Engineer: The target is an N-acetyltransferase from Paracoccus, possibly just one domain of it.

Target sequence: MPDYHFRPVDRDDLPMLAEWLRDPLVAEWWPVPDHQLTLVTEDLDRAVMRQFIALHGEKPVGYAQCYPAHHWPAPHFHDLPPDTIAIDVFGAPEGRGHGGAWLRALGDLLLRETSLLVIDPSPDNRRAIRAYEKAGFTGDTVRLDSEGQSVRIMTRLR

Starting antibody Fv: VH: QVQLVQSGAEVKKPGASVKVSCKGSGYNIRYAFLHWVRQAPGQRLEWIGEILPIVGLTKYNQKFKGRVTLTVDISASTAYMELSSLRSEDTAVYYCARMGYKLKTPLDIWGQGTLVTVSS VL: DVVMTQSPLSLPVTPGEPASISCRSSQSVVEILGNAALNWYLQKPGQSPQLLIYGISNRFSGVPDRFSGSGSGTDFTLKISRVEAEDVGVYYCMQRQNNTTTFGQGTKVEIK

Predicted structure:
């Protein structure tokens, strides 16, 4: 039985998320920590963007956000099924090494709602790619996103 | 050492405004909620509102909505509370207090208080 | 709106004896991760409030062992096992729910 569960992000979580975003291992891939916190904060009022705290027992170990992959223009997702859910994540410093396990648990929950999940790390983010493979994501296709950045398209089927 | 140092006492007439400052040192003010609380003579502590400076996110006690504005000058590490349309019942000591973010300890550091007196 | 009710409002004590302060919330206290749900403060004469207990039972740094907090649901208690002269002042419970903060009326502890 997985020891991971999820709750919605609350505005009282923002100082903790600010600390996580300032971790160099997170900031490398979620650049400009203060800007990233602003985006997370703006999304609190956006129903289409679901935001979660991942918990191991009562301990927060990660942040996830998910949204319908086709809600915003996304040329790198053009050929994915219409019900695809896209996911972006970062981990707490205290949750280092748990990313694959809790993302697998989140994926199990989300695949009750949809047939396909997608996550699009930088192809240079080897640590994330390995964690995503442990969470059941596969794929090595690299595409340009809407801002011209290279992303690796990784998917997980029901 | 974490400290919050407030501006000095103020005497105001009814209908005026007051702006109380709160300077933080020993921590990065932008990443923690800062709260404002007041205490009228002989009365309980009363929460006014809060601000998270990095994103400018505020929440106010509805009792004060429309009359209070919280702001922060991040470069000066200084928060401000402005209360307008003052009445005699606004006479109180006004405190700023920090929500502790690493220990999740609410209102763990308090300023020394600023007496605001509203009299004709 | 959450109402926090303390009793007693005035508590004369003899040094060396125990003291107990009750706090009752009009709504069940919910502990949300990242927020301490029920907290206790001491305001000594002429001073700003200082944190004593957070999250129902956790002593803040530097708070003596004689202070303890307990409770659940709507009913909470602060205990002082042996009151000292330096413990005089007004004690407040505080709750944070729905991103808002509410204090009790205060309990004035004084030496009789």
């Amino acid at each position: 039985m997985p020891d991971y569960h999820f709750r919605p992000v609350d505005r009282d979580d923002l100082p903790m998320l600010a600390e996580w975003l300032r971790d160099p291992l997170v900031a490398e891939w979620w650049p400009v920590p203060d800007h990233q916190l602003t985006l997370v904060t703006e999304d609190l009022d956006r129903a289409v963007m679901r935001q979660f705290i991942a918990l191991h027992g009562e301990k927060p170990v990660g942040y996830a956000q998910c949204y319908p992959a086709h809600h915003w223009p996304a040329p790198h997702f053009h050929d994915l099924p219409p019900d695809t859910i896209a996911i972006d994540v970062f981990g707490a410093p205290e949750g280092r090494g748990h990313g694959g396990a809790w993302l697998r648990a989140l994926g199990d929950l989300l695949l009750r709602e949809t047939s396909l999940l997608v996550i699009d790390p930088s192809p240079d983010n080897r640590r994330a790619i390995r964690a995503y493979e442990k969470a059941g994501f596969t794929g090595d296709t690299v595409r340009l996103d809407s801002e011209g950045q290279s992303v690796r398209i990784m998917t997980r089927l029901r | 050492q974490v400290q919050l140092v407030q501006s000095g006492a103020e005497v105001k007439k009814p209908g005026a405004s007051v702006k109380v400052s709160c300077k933080g040192s020993g921590y990065n003010i932008r990443y923690a909620f800062l709260h404002w609380v007041r205490q009228a003579p002989g009365q309980r502590l009363e929460w006014i509102g809060e601000i998270l400076p990095i994103v400018g996110l505020t929440k106010y006690n509805q009792k004060f909505k429309g009359r209070v504005t919280l702001t922060v000058d991040i470069s000066a590490s200084t928060a401000y509370m402005e209360l307008s349309s003052l009445r005699s019942e606004d006479t109180a000591v006004y405190y700023c207090a920090r929500m502790g973010y690493k220990l999740k300890t609410p209102l763990d550091i308090w300023g020394q208080g600023t007496l605001v007196t509203v009299s004709s | 709106d959450v109402v926090m009710t303390q009793s007693p409002l005035s508590l004369p004590v003899t040094p060396g004896e125990p003291a107990s302060i009750s706090c009752r919330s009009s709504q069940s206290v919910v502990e949300i991760l990242g927020n301490a749900a029920l907290n206790w403060y001491l305001q000594k004469p002429g001073q700003s409030p200082q944190l004593l207990i957070y999250g129902i039972s956790n002593r803040f740094s530097g708070v003596p062992d004689r202070f303890s907090g307990s409770g659940s649901g709507t009913d909470f208690t602060l205990k002082i096992s042996r009151v000292e002269a330096e413990d005089v002042g007004v004690y407040y419970c505080m709750q944070r729910q729905n991103n808002t903060t509410t204090f009790g009326q205060g309990t004035k502890v004084e030496i009789k």

Where is the site?

Analyst: On a mostly helical surface, where charged R11, D12 and D34 accompany nonpolar L14, P15 and L37. Target residues have no prefix, H: and L: mark the antibody's heavy and light chains, and numbering is sequential along each chain. All structures and outcomes here are computed predictions, untested by experiment.

Engineer: L:A36, in CDR-L1, has no steady target contact. Does L:A36P give better affinity than the starting design has?

Analyst: Yes, better predicted affinity, so this mutant becomes the parent, the best design so far. The proline makes no steady contact either, but L:I32 now meets D12, and L:L33 trades R7 and L55 for M16. Proline's rigidity may reposition the loop.

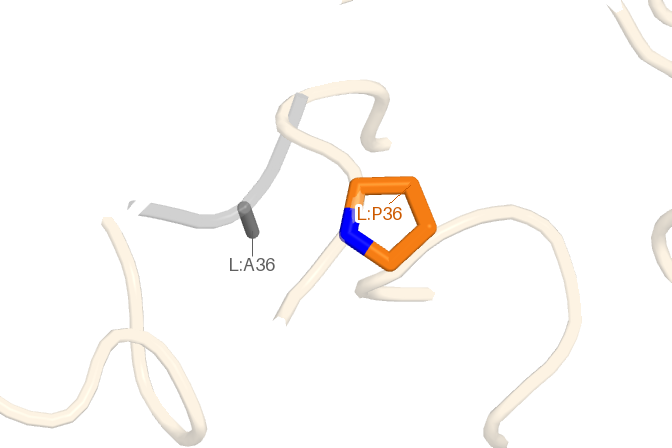
L:A36P, with the old side chain gray and the new orange; target residues, blue in close-ups, are too distant to appear. Throughout, dashed lines are the polar contacts of just the one model drawn; the discussion ignores those that don't recur across predictions.

Engineer: H:F33 rests against R11 and P15, L:I32 touches D12, and L:N99 touches R11 and hydrogen-bonds to D10. Do H:F33H, L:I32L and L:N99S together make the association less stable?

Analyst: Yes, far less stable in the prediction. No reliable pose emerges. A more polar ring beside P15 or serine's shorter reach could be responsible, but the edits aren't separated.

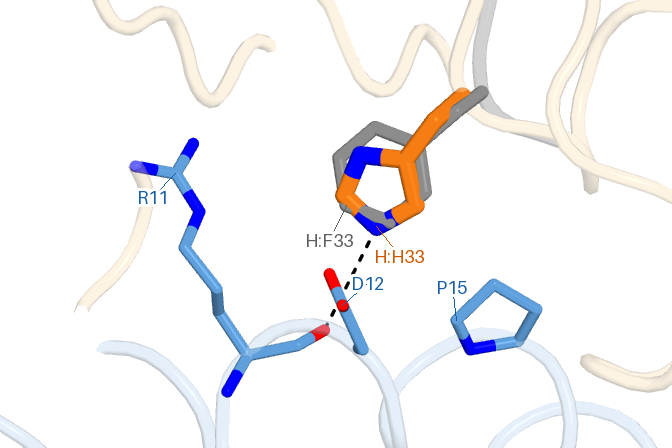
H:F33H with target R11, D12 and P15.

Engineer: H:T105, in CDR-H3, makes no lasting contact. Does H:T105F improve binding, or is it a liability?

Analyst: It's a predicted liability on this parent. The phenylalanine finds no steady partner. H:K104 gains a salt bridge to D13 but nears positive R7, while contacts with E19, T38 and T41 are lost, suggesting that the bulk shifts the fit.

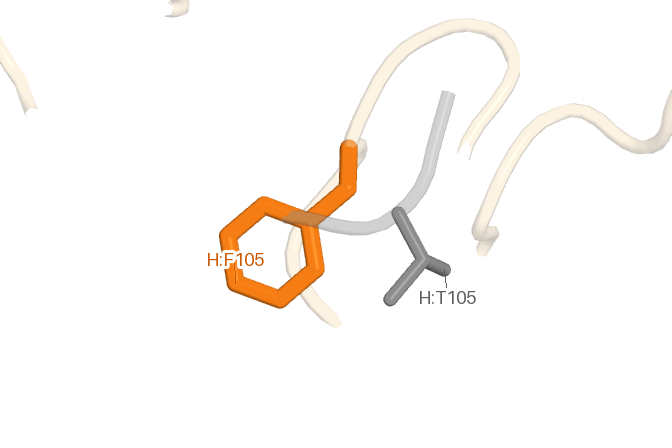
H:T105F, with no target residue near enough to draw.

Engineer: Another mutant combines H:T105F, at that noncontacting position, with L:L33H and L:N99G. L:L33 touches M16, and L:N99 meets D10 and R11. Is this a gain or a loss for binding?

Analyst: Seemingly a large loss, as modelled. The histidine hydrogen-bonds to E58, but the glycine only grazes R11, the phenylalanine stays unengaged, and H:Y31 loses D34. Removing asparagine's hydrogen bond may contribute, though no single edit can be blamed.

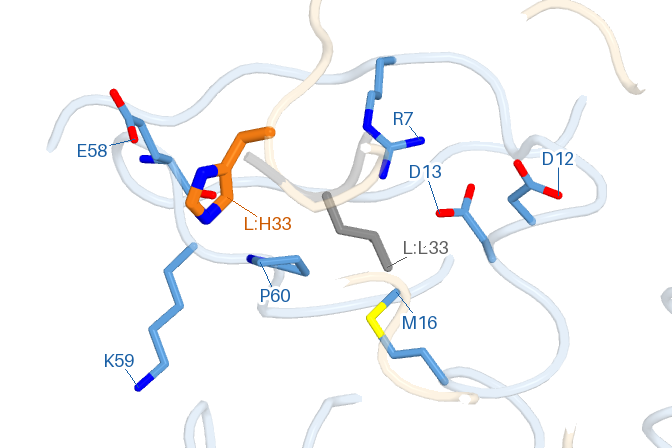
L:L33H with target residues including R7, M16 and E58.

Engineer: In CDR-H2, H:L57 touches R11 and T41, H:T58 makes a backbone hydrogen bond to R11, and H:K59 lies against R11 despite their like charges. Can the mutant with H:L57N, H:T58S and H:K59Y out-bind the parent?

Analyst: No, it is predicted to fall far short. Its placement is uncertain. Changing three neighbours of R11 at once probably costs more than easing the repulsion returns.

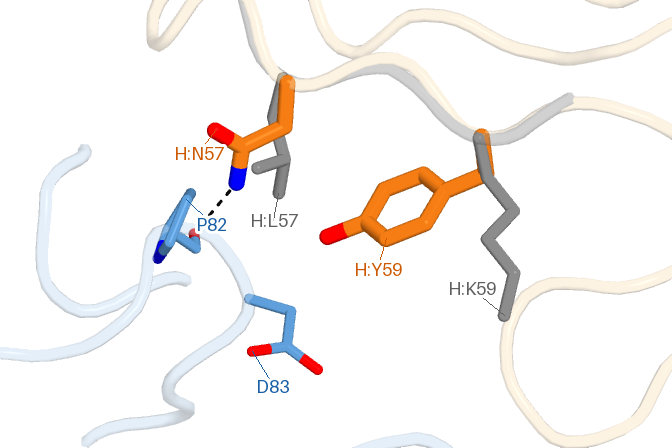
H:L57N and H:K59Y with target P82 and D83, the old binder overlaid on the new pose.

Engineer: L:R96, in CDR-L3, forms a salt bridge with D12. Should L:R96N be avoided?

Analyst: Yes, predicted binding drops sharply, and no dependable pose remains. Short, neutral asparagine cannot replace the charge pair, which suggests that this bridge is an anchor.

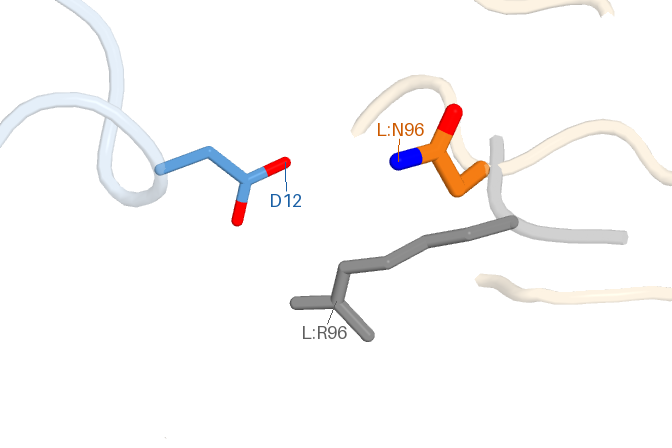
L:R96N with target D12.

Engineer: H:V55 sits against L37, T38 and T41, and H:L57 against R11 and T41. Do H:V55F and H:L57W give better affinity than the parent has?

Analyst: No, much poorer computed affinity. There is no trustworthy pose to inspect, but two large rings may overcrowd a helix face that accommodates smaller aliphatic side chains.

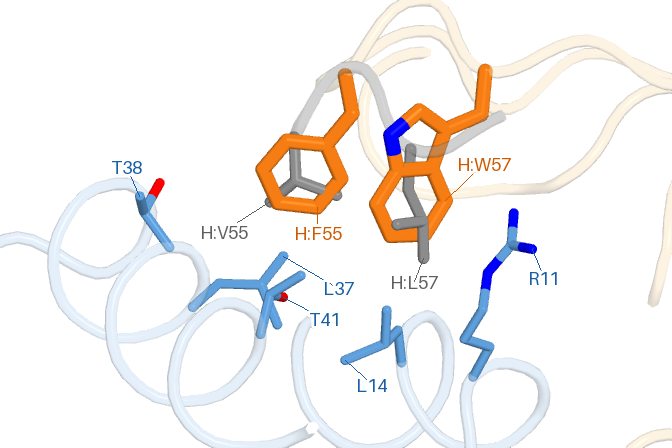
H:V55F and H:L57W with target R11, L14, L37, T38 and T41.

Engineer: Nearby, H:I54 leans on D34. Does H:I54W make the association less stable?

Analyst: Yes, it is expected to be far less stable. The antibody has no clear placement, perhaps because tryptophan is too bulky for the space beside D34.

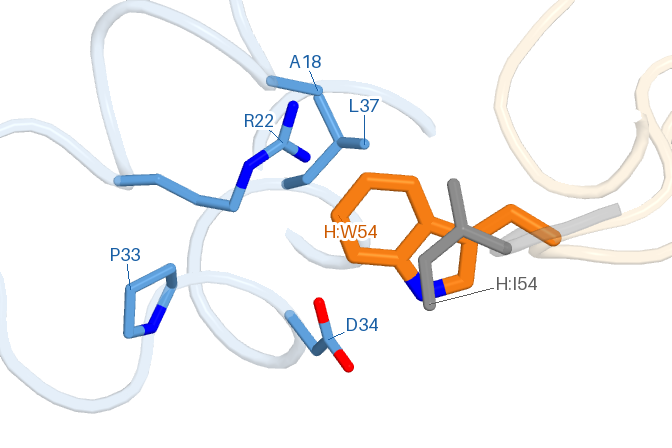
H:I54W with target A18, R22, P33, D34 and L37.

Engineer: What about H:I54R with H:L57W, replacing the isoleucine on D34 and the leucine on R11 and T41? Improvement or liability?

Analyst: A severe predicted liability. Arginine could in principle pair with D34, but no credible pose supports that. Both edits add bulk, so crowding is again plausible.

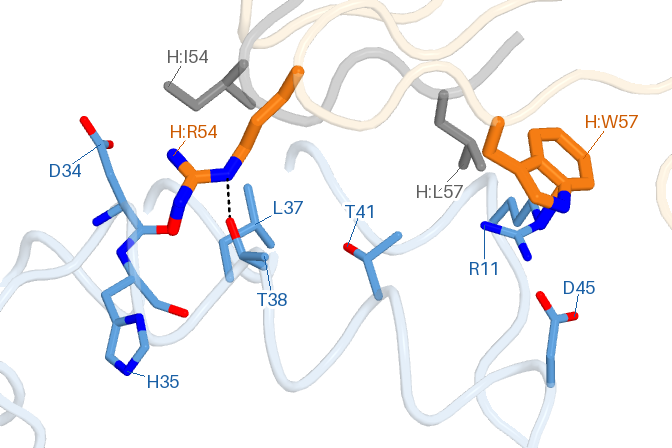
H:I54R and H:L57W with target residues including R11, D34, L37 and T41.

Engineer: Neither H:T105 nor H:P106 steadily touches the target. Is H:T105F with H:P106G a gain or a loss?

Analyst: Seemingly a gain in computed binding, and both edits join the parent. H:F105 now lies against D12, and L:N99 regains a hydrogen bond to D12, while the glycine has no steady contact. Since H:T105F alone does worse, glycine may free the loop to seat the ring, although it could also help independently.

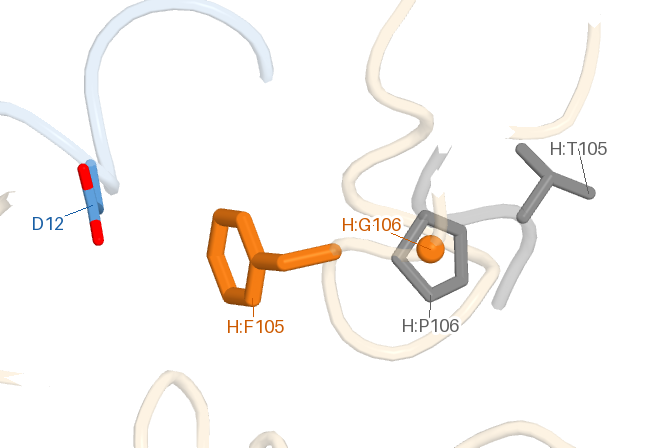
H:T105F and H:P106G with target D12, the old binder overlaid on the new pose.

Engineer: H:Y101, in CDR-H3, covers P15 and M16 and hydrogen-bonds to E19. L:L33 touches D13 and M16. Can H:Y101H with L:L33P out-bind the parent?

Analyst: No, it falls well short in the prediction, without a settled pose. Both edits alter the packing around M16, and proline may distort CDR-L1, but their shares are unknown.

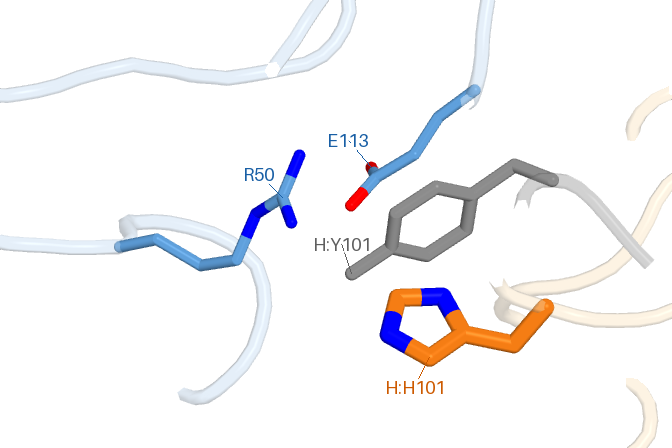
H:Y101H with target R50 and E113, the old binder overlaid on the new pose.

Engineer: H:Y31, in CDR-H1, contacts A18, R22 and D34, with a hydrogen bond to D34. Should H:Y31K be avoided?

Analyst: Yes, modelled binding drops steeply, and the pose becomes uncertain. Lysine lacks the ring's broad packing surface, and R22 may repel it.

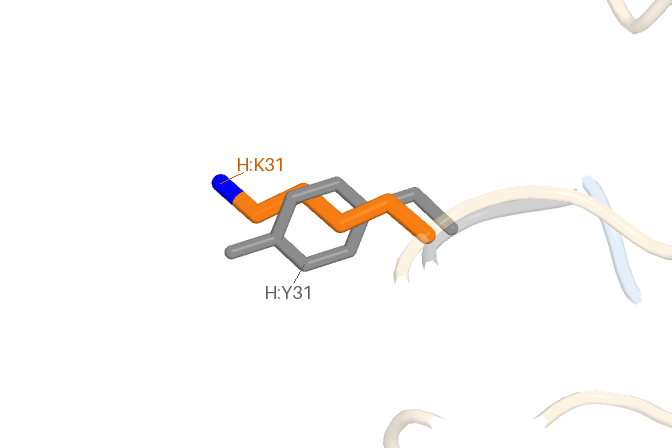
H:Y31K, the old binder overlaid on the new pose, with no target residue near enough to draw.

Engineer: H:F105 rests on D12. Does H:F105N give better affinity than the parent has?

Analyst: No, far poorer predicted affinity, with no convincing pose. With glycine next door, the ring's packing apparently matters, and a small polar amide seems unable to replace it.

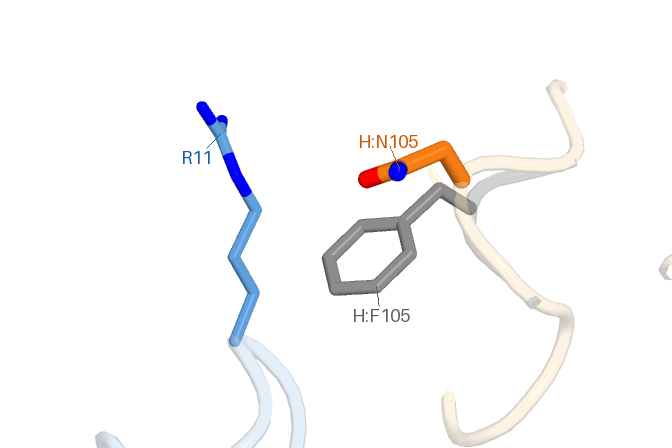
H:F105N with target R11, the old binder overlaid on the new pose.

Engineer: Back to H:Y101, which spans P15, M16 and E19. Does H:Y101K make the association less stable?

Analyst: Yes, less stable as computed. Lysine holds no steady contact, even with oppositely charged E19, although L:I32 gains contact with D12. Tyrosine probably suits this spot because it packs and hydrogen-bonds at once.

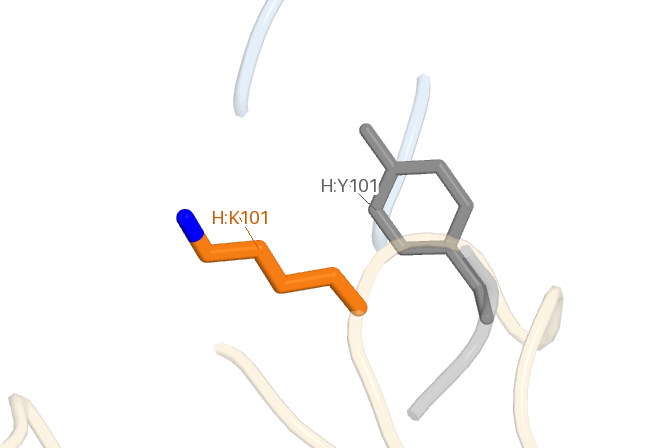
H:Y101K, the old binder overlaid on the new pose, with no target residue near enough to draw.

Engineer: H:G100 has no steady contact, L:I32 only brushes D12, and L:N35 hardly reaches E58. Do H:G100N, L:I32L and L:N35R improve binding, or are they a liability?

Analyst: They improve predicted binding, and all are kept. L:R35 forms a salt bridge with D13 and lies against R7 despite the like charge. The other two have no steady contact, so the arginine is the most visible explanation, but no mutant isolates it.

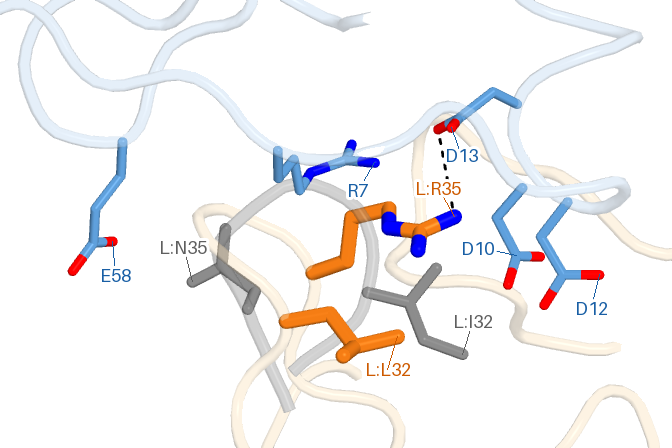
L:N35R and L:I32L with target R7, D10, D12, D13 and E58.

Engineer: Which design is best overall?

Analyst: That last mutant, which carries H:G100N, H:T105F, H:P106G, L:I32L, L:N35R and L:A36P. It is predicted to bind far better than the start, with a confidently modelled interface.

Final sequence: VH: QVQLVQSGAEVKKPGASVKVSCKGSGYNIRYAFLHWVRQAPGQRLEWIGEILPIVGLTKYNQKFKGRVTLTVDISASTAYMELSSLRSEDTAVYYCARMNYKLKFGLDIWGQGTLVTVSS VL: DVVMTQSPLSLPVTPGEPASISCRSSQSVVELLGRPALNWYLQKPGQSPQLLIYGISNRFSGVPDRFSGSGSGTDFTLKISRVEAEDVGVYYCMQRQNNTTTFGQGTKVEIK

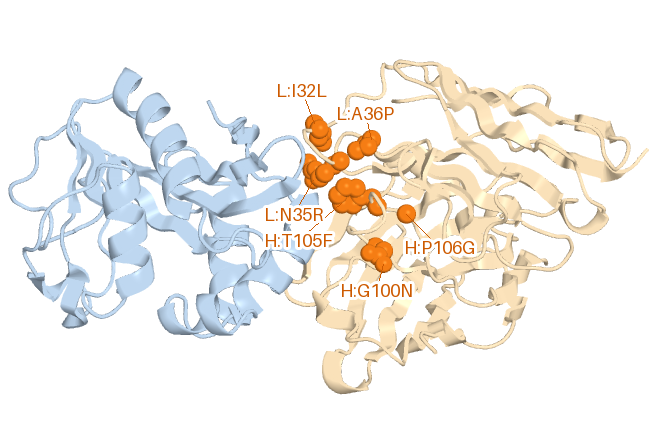
The whole final complex, with the target pale blue, the binder pale orange and side chains that differ from the start as orange spheres.

Engineer: So what does this target want from a binder?

Analyst: The predictions favor arginine at L:96 to pair with D12, tyrosine at H:31 against A18, R22 and D34, and tyrosine at H:101 across P15, M16 and E19. They also favor a modest aliphatic side chain at H:54, proline at L:36, and phenylalanine at H:105 when glycine follows it.

With less certainty, because the edits come in groups, they favor keeping H:F33 on P15, H:V55 on L37 and T41, H:L57 on R11 and L:N99 beside R11 and D12, and adding L:R35 opposite D13. They disfavor bulkier residues at the tip of CDR-H2, removing the charge that faces D12, and trading either contact tyrosine for lysine, even with an acidic target residue nearby.